# Reading the interface of a minibinder for a FecR domain protein

The surface this binder covers is mostly strands and loops, with exposed valines and a tryptophan set among arginines and acidic side chains. It belongs to a FecR protein domain-containing protein from unclassified Acidobacteriota, and the 94-residue minibinder meets it with two helices and nearby loops.

Target sequence: MAVLFVGVMVQGALSQESTPANGLGIPPAATVMEGTPTVRVDSSEGVTTRRLLDPAEAAKSRLQVSVVDGQYYWTSRENQPLRLASAGDFTYLSSEPGRYIRFTRIKDRIAYVEHVDVALGSVTWWGELKIVTGAQP

Starting binder: MDELVLANAKELLKEVQRIIKYGPEEIQSPSVYDLMQILAKFYEKYKNSDDEQLKKIAKLFKDFIDKHKINPYQYKVSKKDLKKFEKELEEILN

A model of the two together, with the target as the first chain:
Amino acid sequence: MAVLFVGVMVQGALSQESTPANGLGIPPAATVMEGTPTVRVDSSEGVTTRRLLDPAEAAKSRLQVSVVDGQYYWTSRENQPLRLASAGDFTYLSSEPGRYIRFTRIKDRIAYVEHVDVALGSVTWWGELKIVTGAQP
Amino acid sequence: MDELVLANAKELLKEVQRIIKYGPEEIQSPSVYDLMQILAKFYEKYKNSDDEQLKKIAKLFKDFIDKHKINPYQYKVSKKDLKKFEKELEEILN
Repeated sequence: MAVLFVGVMVQGALSQESTPANGLGIPPAATVMEGTPTVRVDSSEGVTTRRLLDPAEAAKSRLQVSVVDGQYYWTSRENQPLRLASAGDFTYLSSEPGRYIRFTRIKDRIAYVEHVDVALGSVTWWGELKIVTGAQP
Repeated sequence: MDELVLANAKELLKEVQRIIKYGPEEIQSPSVYDLMQILAKFYEKYKNSDDEQLKKIAKLFKDFIDKHKINPYQYKVSKKDLKKFEKELEEILN
């Protein structure tokens, strides 16, 4: 069921200070999205582990997305192009099935998940997202 | 070699190929970190395997990790090194 959300166009909720293209809560002036992970879950060779990240690992594993002329790029992962979609209260940015970022607003914060399938395993990062607006280089 | 283990190793080649395709000439990113973590788990599971092919793969993975480790959370690889790794893994898998 969750895999199907990657390709679904969803009508979103309206924002008062911005007009999201799909109701996704991303300001039109967004230029960068930065995620600070706190938890990593990985699954490989039949084993799933969960660990809390110490500050050094978190700093080296930050999510970065750039927004250029309405196009999204996975800056922290080889600048791969991302397609935007939403389902319910979640916004998705995906490059292909099994490789995506999803997020939602919880009060005044944005919670995110970054997930990548690698071979027959997977890695999932959980954290908080900040959306930056303004001029971009 | 177990069919699922072989298939998993072959799927790792696809991840290496993706990094080569999209990455800069020198890559230091979460994609490389994630790859190295998976290679490390493979090594720990199969380093003492009775299967000689699995032991060769495990050693290749360990050598690749050790060669490129900067610190516990960062690795740096060139496209040249990734292409060499890809070929070495393909040779063992065939």

All structures and binding outcomes here are computed, not measured. Each step makes a pair of replacements in the template, the best design so far, and is compared with it.

## Helix 2 and the target's arginines

Binder R18, in helix 1, lies against target Q80 and R99 and pairs with E96. Binder D34, in helix 2, forms salt bridges with target R40 and R77 and touches V123. How does R18F/D34E change affinity? The prediction is a steep fall, with no dependable bound arrangement. Phenylalanine cannot pair with an acid, and glutamate pushes its charge farther out, so either could be responsible.

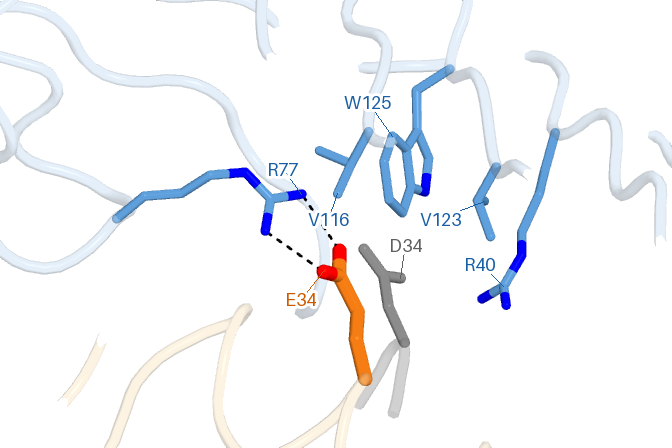
D34E near target R40, R77 and V123, with the old side chain gray, the new one orange and target residues blue. Only one of the repeated predictions is pictured each time, with dashes for its possible hydrogen bonds; the text follows the consensus of the predictions, so the two can differ.

Binder K45 makes a salt bridge and a backbone hydrogen bond with target E45. Does changing it along with the arginine-bound D34, as D34M/K45N, improve complementarity? No, predicted binding is about the same, and the template stays. N45 has no lasting contact, but M34 settles against target V116, V118, V123 and W125. Hydrophobic packing may make up for the lost charge pairs.

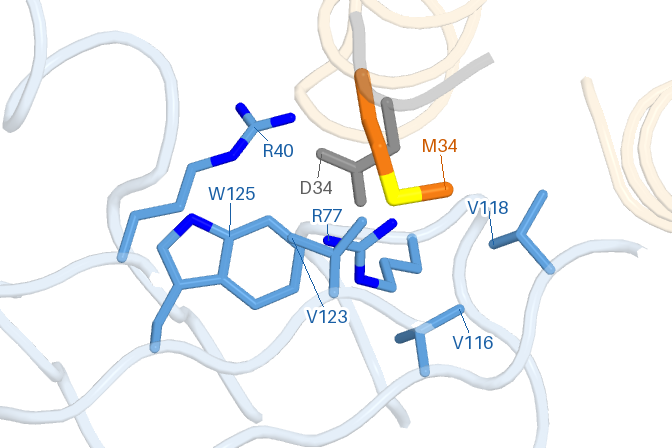
D34M among target R40, R77, V116, V118, V123 and W125.

Binder S31 hydrogen-bonds to target R77 and E78, a turn away from D34 and its salt bridges. Is S31Y/D34Y an upgrade or a downgrade? A large predicted downgrade, leaving the binder's placement uncertain. Two aromatic rings probably crowd a space that held short polar groups.

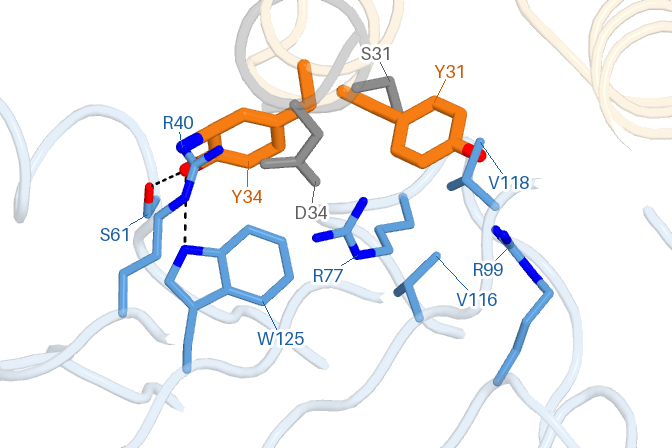
S31Y and D34Y near target R40, R77, V118 and W125.

## Around the rim

Binder E15 pairs with target R99 and touches V118, while the binder's loop residue Y73 hydrogen-bonds to target D54 and rests on A56, E57 and K60. If we make E15M/Y73D, do we lose affinity? Yes, predicted affinity drops sharply, and no convincing complex emerges. Methionine gives up the salt bridge, and aspartate trades a broad ring for a negative charge near target acids. Both look costly.

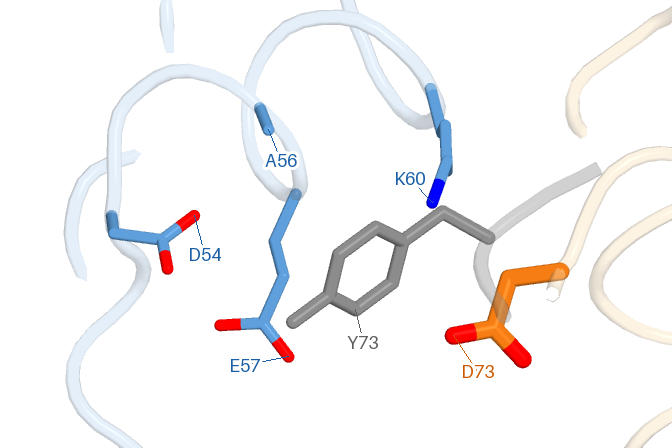
Y73D beside target D54, A56, E57 and K60.

Binder F42, in helix 2, only grazes target E45, whereas binder S31 bonds to target R77 and E78. What does S31A/F42Y do to affinity? It probably lowers it greatly, and the model cannot place the binder reliably. Alanine lacks serine's bonding hydroxyl, though the one added at 42 could also be at fault.

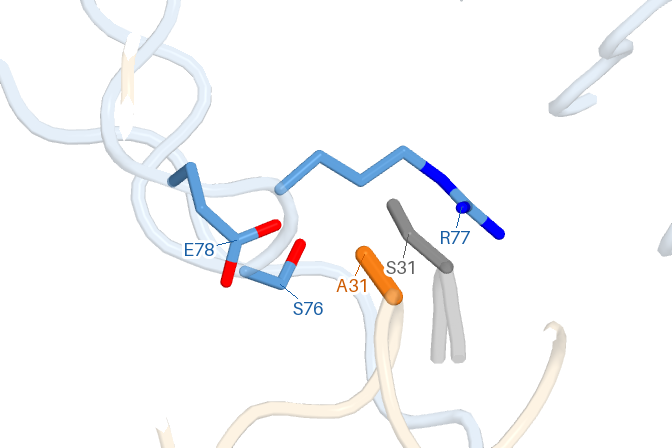
S31A beside target S76, R77 and E78.

Binder A7, in helix 1, brushes target L120, and binder K45 holds target E45. Does A7P/K45M make a better fit? No, modelled binding is much worse. M45 touches target E45 without polar bonds, P7 makes no regular contact, and binder K41 loses its salt bridge to target D42. Since losing the lysine was tolerated in D34M/K45N, helix-breaking proline is the likelier culprit.

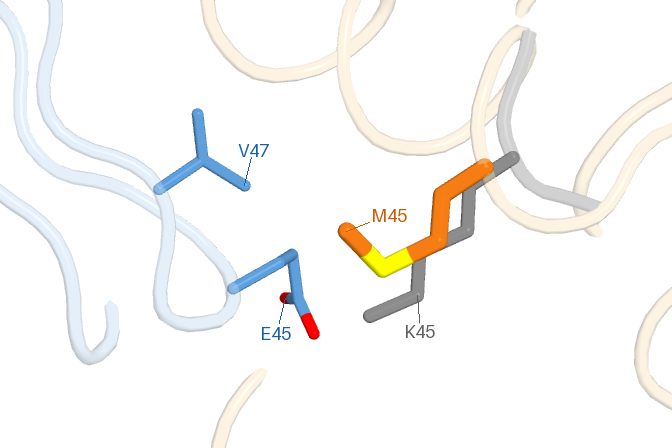
K45M beside target E45 and V47.

Binder S29, in the loop before helix 2, hydrogen-bonds to target E78, and binder R18 reaches target Q80, E96 and R99. Is R18P/S29Y a move up or down? Far down, by prediction, with no trustworthy binding geometry. Proline removes a long side chain and probably distorts helix 1, while tyrosine may be too big for the serine's spot.

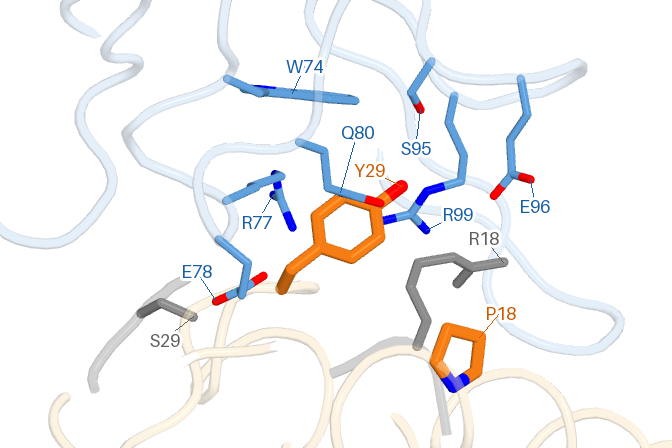
R18P and S29Y, laid onto the template's pose, near target E78, Q80, E96 and R99.

## Near target E45 and V118

Binder N8, in helix 1, hydrogen-bonds to target E45 and the backbone of L120, and binder D34 bridges target R40 and R77. Does N8L/D34N cost affinity? Yes, the expected loss is large, and the binder finds no clear position. Leucine cannot make the asparagine's side-chain bonds, and N34 may shed the charge without supplying the packing that methionine did.

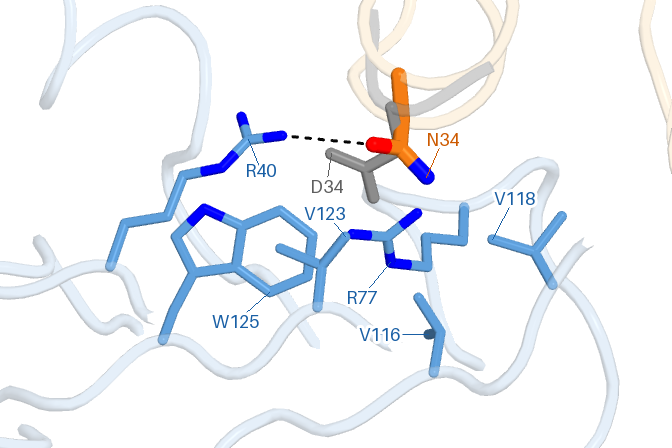
D34N near target R40, R77, V123 and W125.

In helix 2, binder I38 leans on target V118 and binder Y46 hydrogen-bonds to target E45. How does I38V/Y46H affect affinity? It probably raises it, and this variant becomes the template. V38 and H46 keep the same partners, so the contacts don't explain the gain. The shorter histidine may meet the glutamate more comfortably.

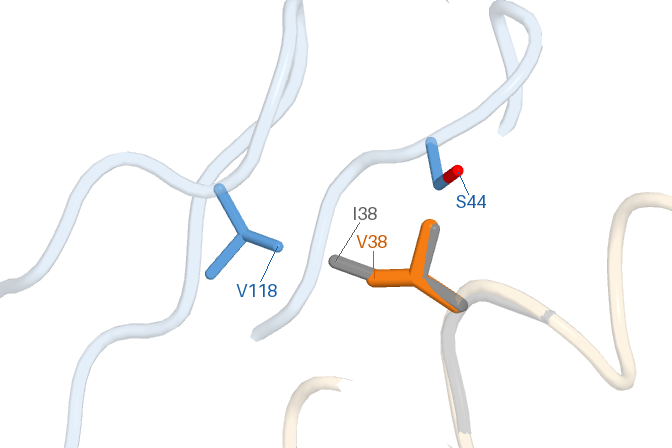
I38V beside target S44 and V118.

## The flanks at target Q80 and K60

Binder R18 still sits by target Q80, E96 and R99, and the binder's loop residue Q74 touches target K60. Does R18L/Q74R improve complementarity? No, predicted binding worsens greatly, and the docking becomes unreliable. R74 brings a positive charge toward a lysine. Every tested replacement of R18 has also fared badly, which hints that its length and polar tip matter, although none was made alone.

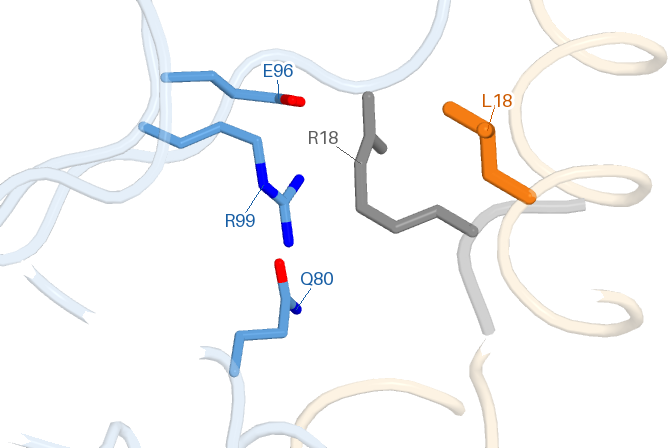
R18L, laid onto the template's pose, near target Q80, E96 and R99.

Binder Y22, in helix 1, covers target E78, Q80 and P81, and binder D34 retains target R40 and R77. Is Y22R/D34Y an upgrade or a downgrade? A severe downgrade in the model, with no settled complex. Tyrosine at 34 again accompanies a collapse, suggesting a poor fit, but losing the flat ring at 22 could contribute.

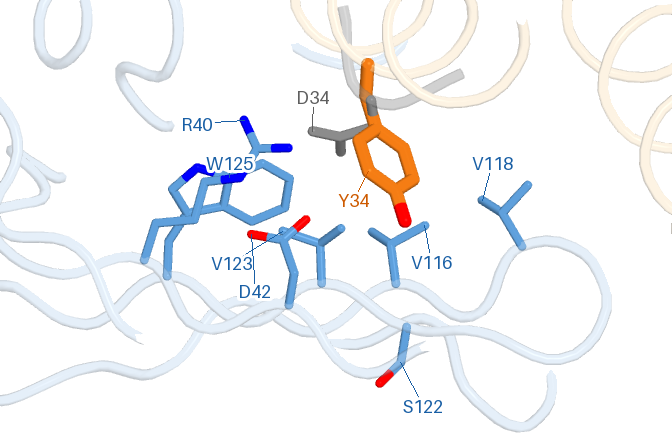
D34Y among target R40, D42, V118, V123 and W125.

In the binder's loops, G23 skims target E78 and Q74 lies against target K60. If we make G23A/Q74M, does affinity suffer? No, predicted affinity is roughly kept, and the template is unchanged. A23 has no persistent contact, while M74 still meets target K60. That contact apparently has no need of glutamine's amide.

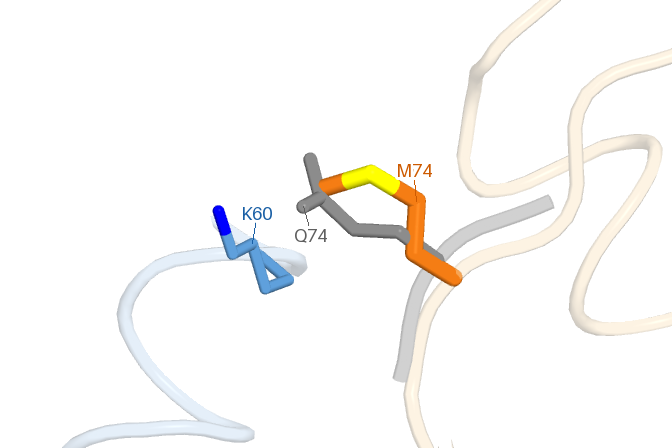
Q74M beside target K60.

## The ends of helix 2 and the face of helix 1

Binder P30, at the start of helix 2, makes only glancing contact with target K60, S61, R62, S76 and R77. Near the other end, binder K45 bonds to target E45. What happens to affinity with P30K/K45R? It probably rises, and we carry both replacements forward.

K30 hydrogen-bonds to the backbone of target S61, pairs with E114, touches W125 and makes a backbone-to-backbone bond with S76. Proline has no backbone NH to donate, which may be why this bond appears only now. R45 forms a salt bridge with target E45 and reaches S44, so either end could supply the gain.

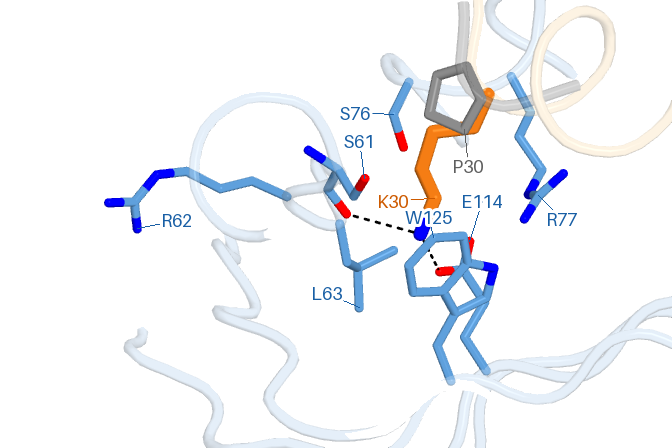
P30K among target S61, S76, R77, E114 and W125.

Binder E11, in helix 1, rests on target A119 and L120, and binder F42 just reaches target E45. Does E11R/F42Y suit the surface better? No, computed binding is far worse, with no credible placement. The charge reversal may hurt, but F42Y also featured in an earlier collapse. The phenylalanine's slight contact doesn't explain this, and its role could lie within the binder's own fold.

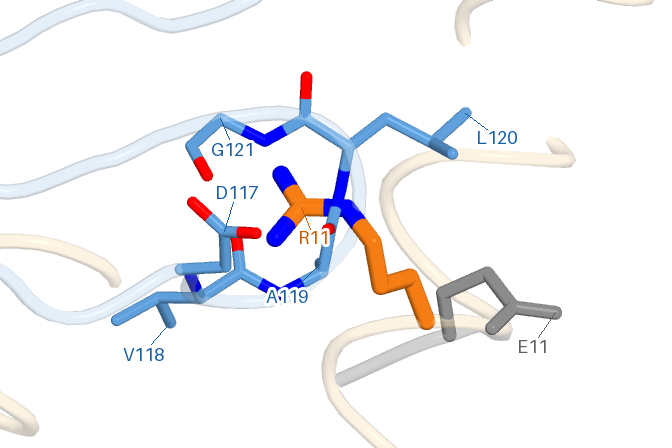
E11R, laid onto the template's pose, near target D117, A119 and L120.

Binder K30 now engages target S61, S76 and E114, while binder D34 pairs with target R40 and R77. Is K30L/D34T an upgrade or a downgrade? A predicted downgrade. L30 keeps the backbone bond to target S76 but loses the polar links to S61 and E114. T34 hydrogen-bonds to target R77 and touches V123 and W125, which probably does not repay the missing salt bridges.

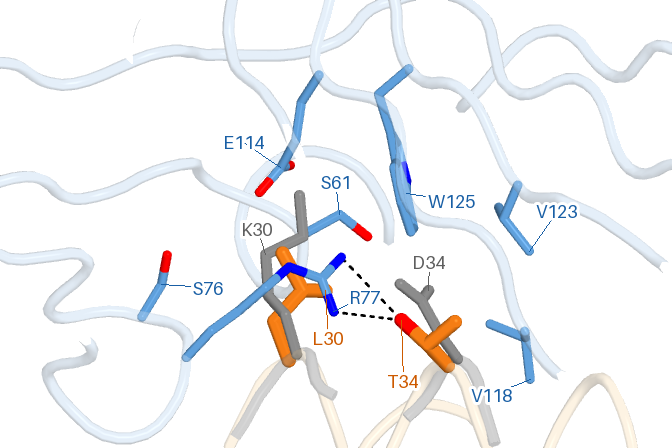
K30L and D34T near target S61, S76, R77, E114 and V123.

Binder K30 reaches target S61 and E114 but sits close to the like-charged R77, and binder V38 touches target V118. Do we lose affinity with K30N/V38I? No, we are predicted to gain it, and this becomes the template. N30 keeps the bond to target S76 and adds one to the backbone of R62. A neutral amide may suit this spot by bonding without repelling the arginine.

I38 still meets target V118. Its return suggests that histidine drove the earlier I38V/Y46H gain, though no variant isolates it.

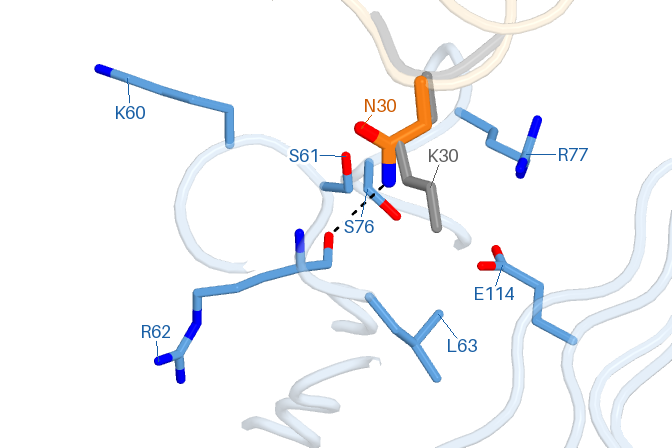
K30N among target S61, R62, S76, R77 and E114.

In helix 1, binder V5 touches target E45, and binder E15 pairs with target R99 beside V118. How does V5H/E15W change affinity? It probably lowers it drastically, leaving the bound arrangement in doubt. Like methionine, tryptophan cannot form the salt bridge, a plausible common cause, although H5 may share the blame.

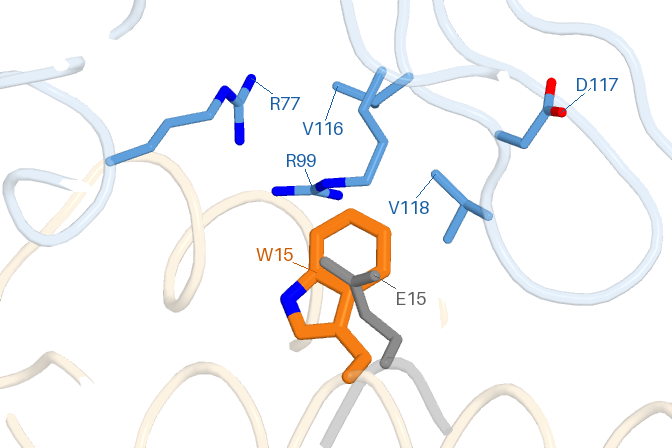
E15W near target R77, R99 and V118.

Binder N30 bonds to the backbone of target R62 and S76, and binder F42 sits at the fringe of target E45. Does N30D/F42L improve complementarity? No, predicted binding worsens. L42 makes fuller contact with target E45, but D30 loses the bond to R62 and brings its negative charge near E114. Aspartate cannot donate a hydrogen bond as the amide can, which may account for the decline.

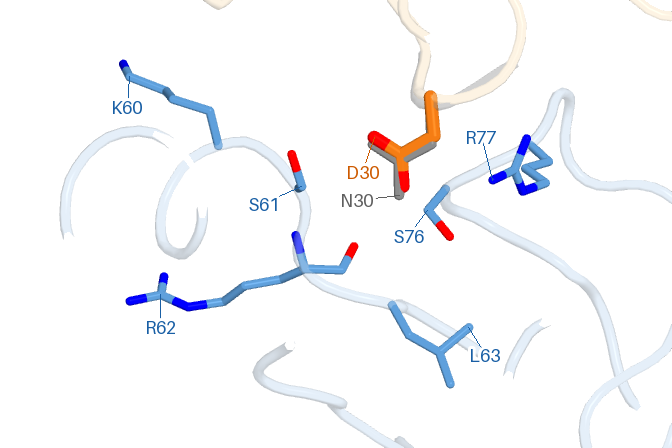
N30D beside target S61, R62, S76 and R77.

## What this surface asks of a binder

The best design is the template left by K30N/V38I. It differs from the start by P30N/K45R/Y46H, and is predicted to bind far better, with a confidently modelled interface.

Final binder: MDELVLANAKELLKEVQRIIKYGPEEIQSNSVYDLMQILAKFYERHKNSDDEQLKKIAKLFKDFIDKHKINPYQYKVSKKDLKKFEKELEEILN

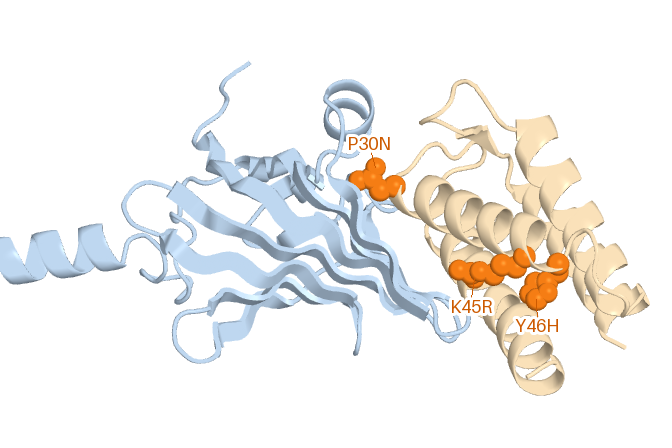
The final complex, with the target pale blue, the binder pale orange and the side chains that differ from the start as orange spheres.

Because replacements came in pairs, preferences at single positions are inferences. Along binder helix 2, the predictions favor a neutral hydrogen-bond donor at 30, a small hydroxyl at 31, and aspartate at 34 between target R40 and R77, with methionine a possible alternative. Farther along, they favor a branched hydrophobe at 38 on target V118, and arginine at 45 and histidine at 46 around target S44 and E45.

Elsewhere on the binder, they favor keeping N8 against the backbone of target L120, E15 paired with target R99, and R18 beside target Q80. The binder's Y22 and Y73 supply broad rings at the edges, while position 74 accepts glutamine or methionine.

The predictions argue against proline within helix 1, bulky rings at 29, 31 or 34, tyrosine at 42, and leucine or aspartate at 30. They also discourage placing an acid at 73 near target D54 and E57, or a positive charge at 74 beside target K60.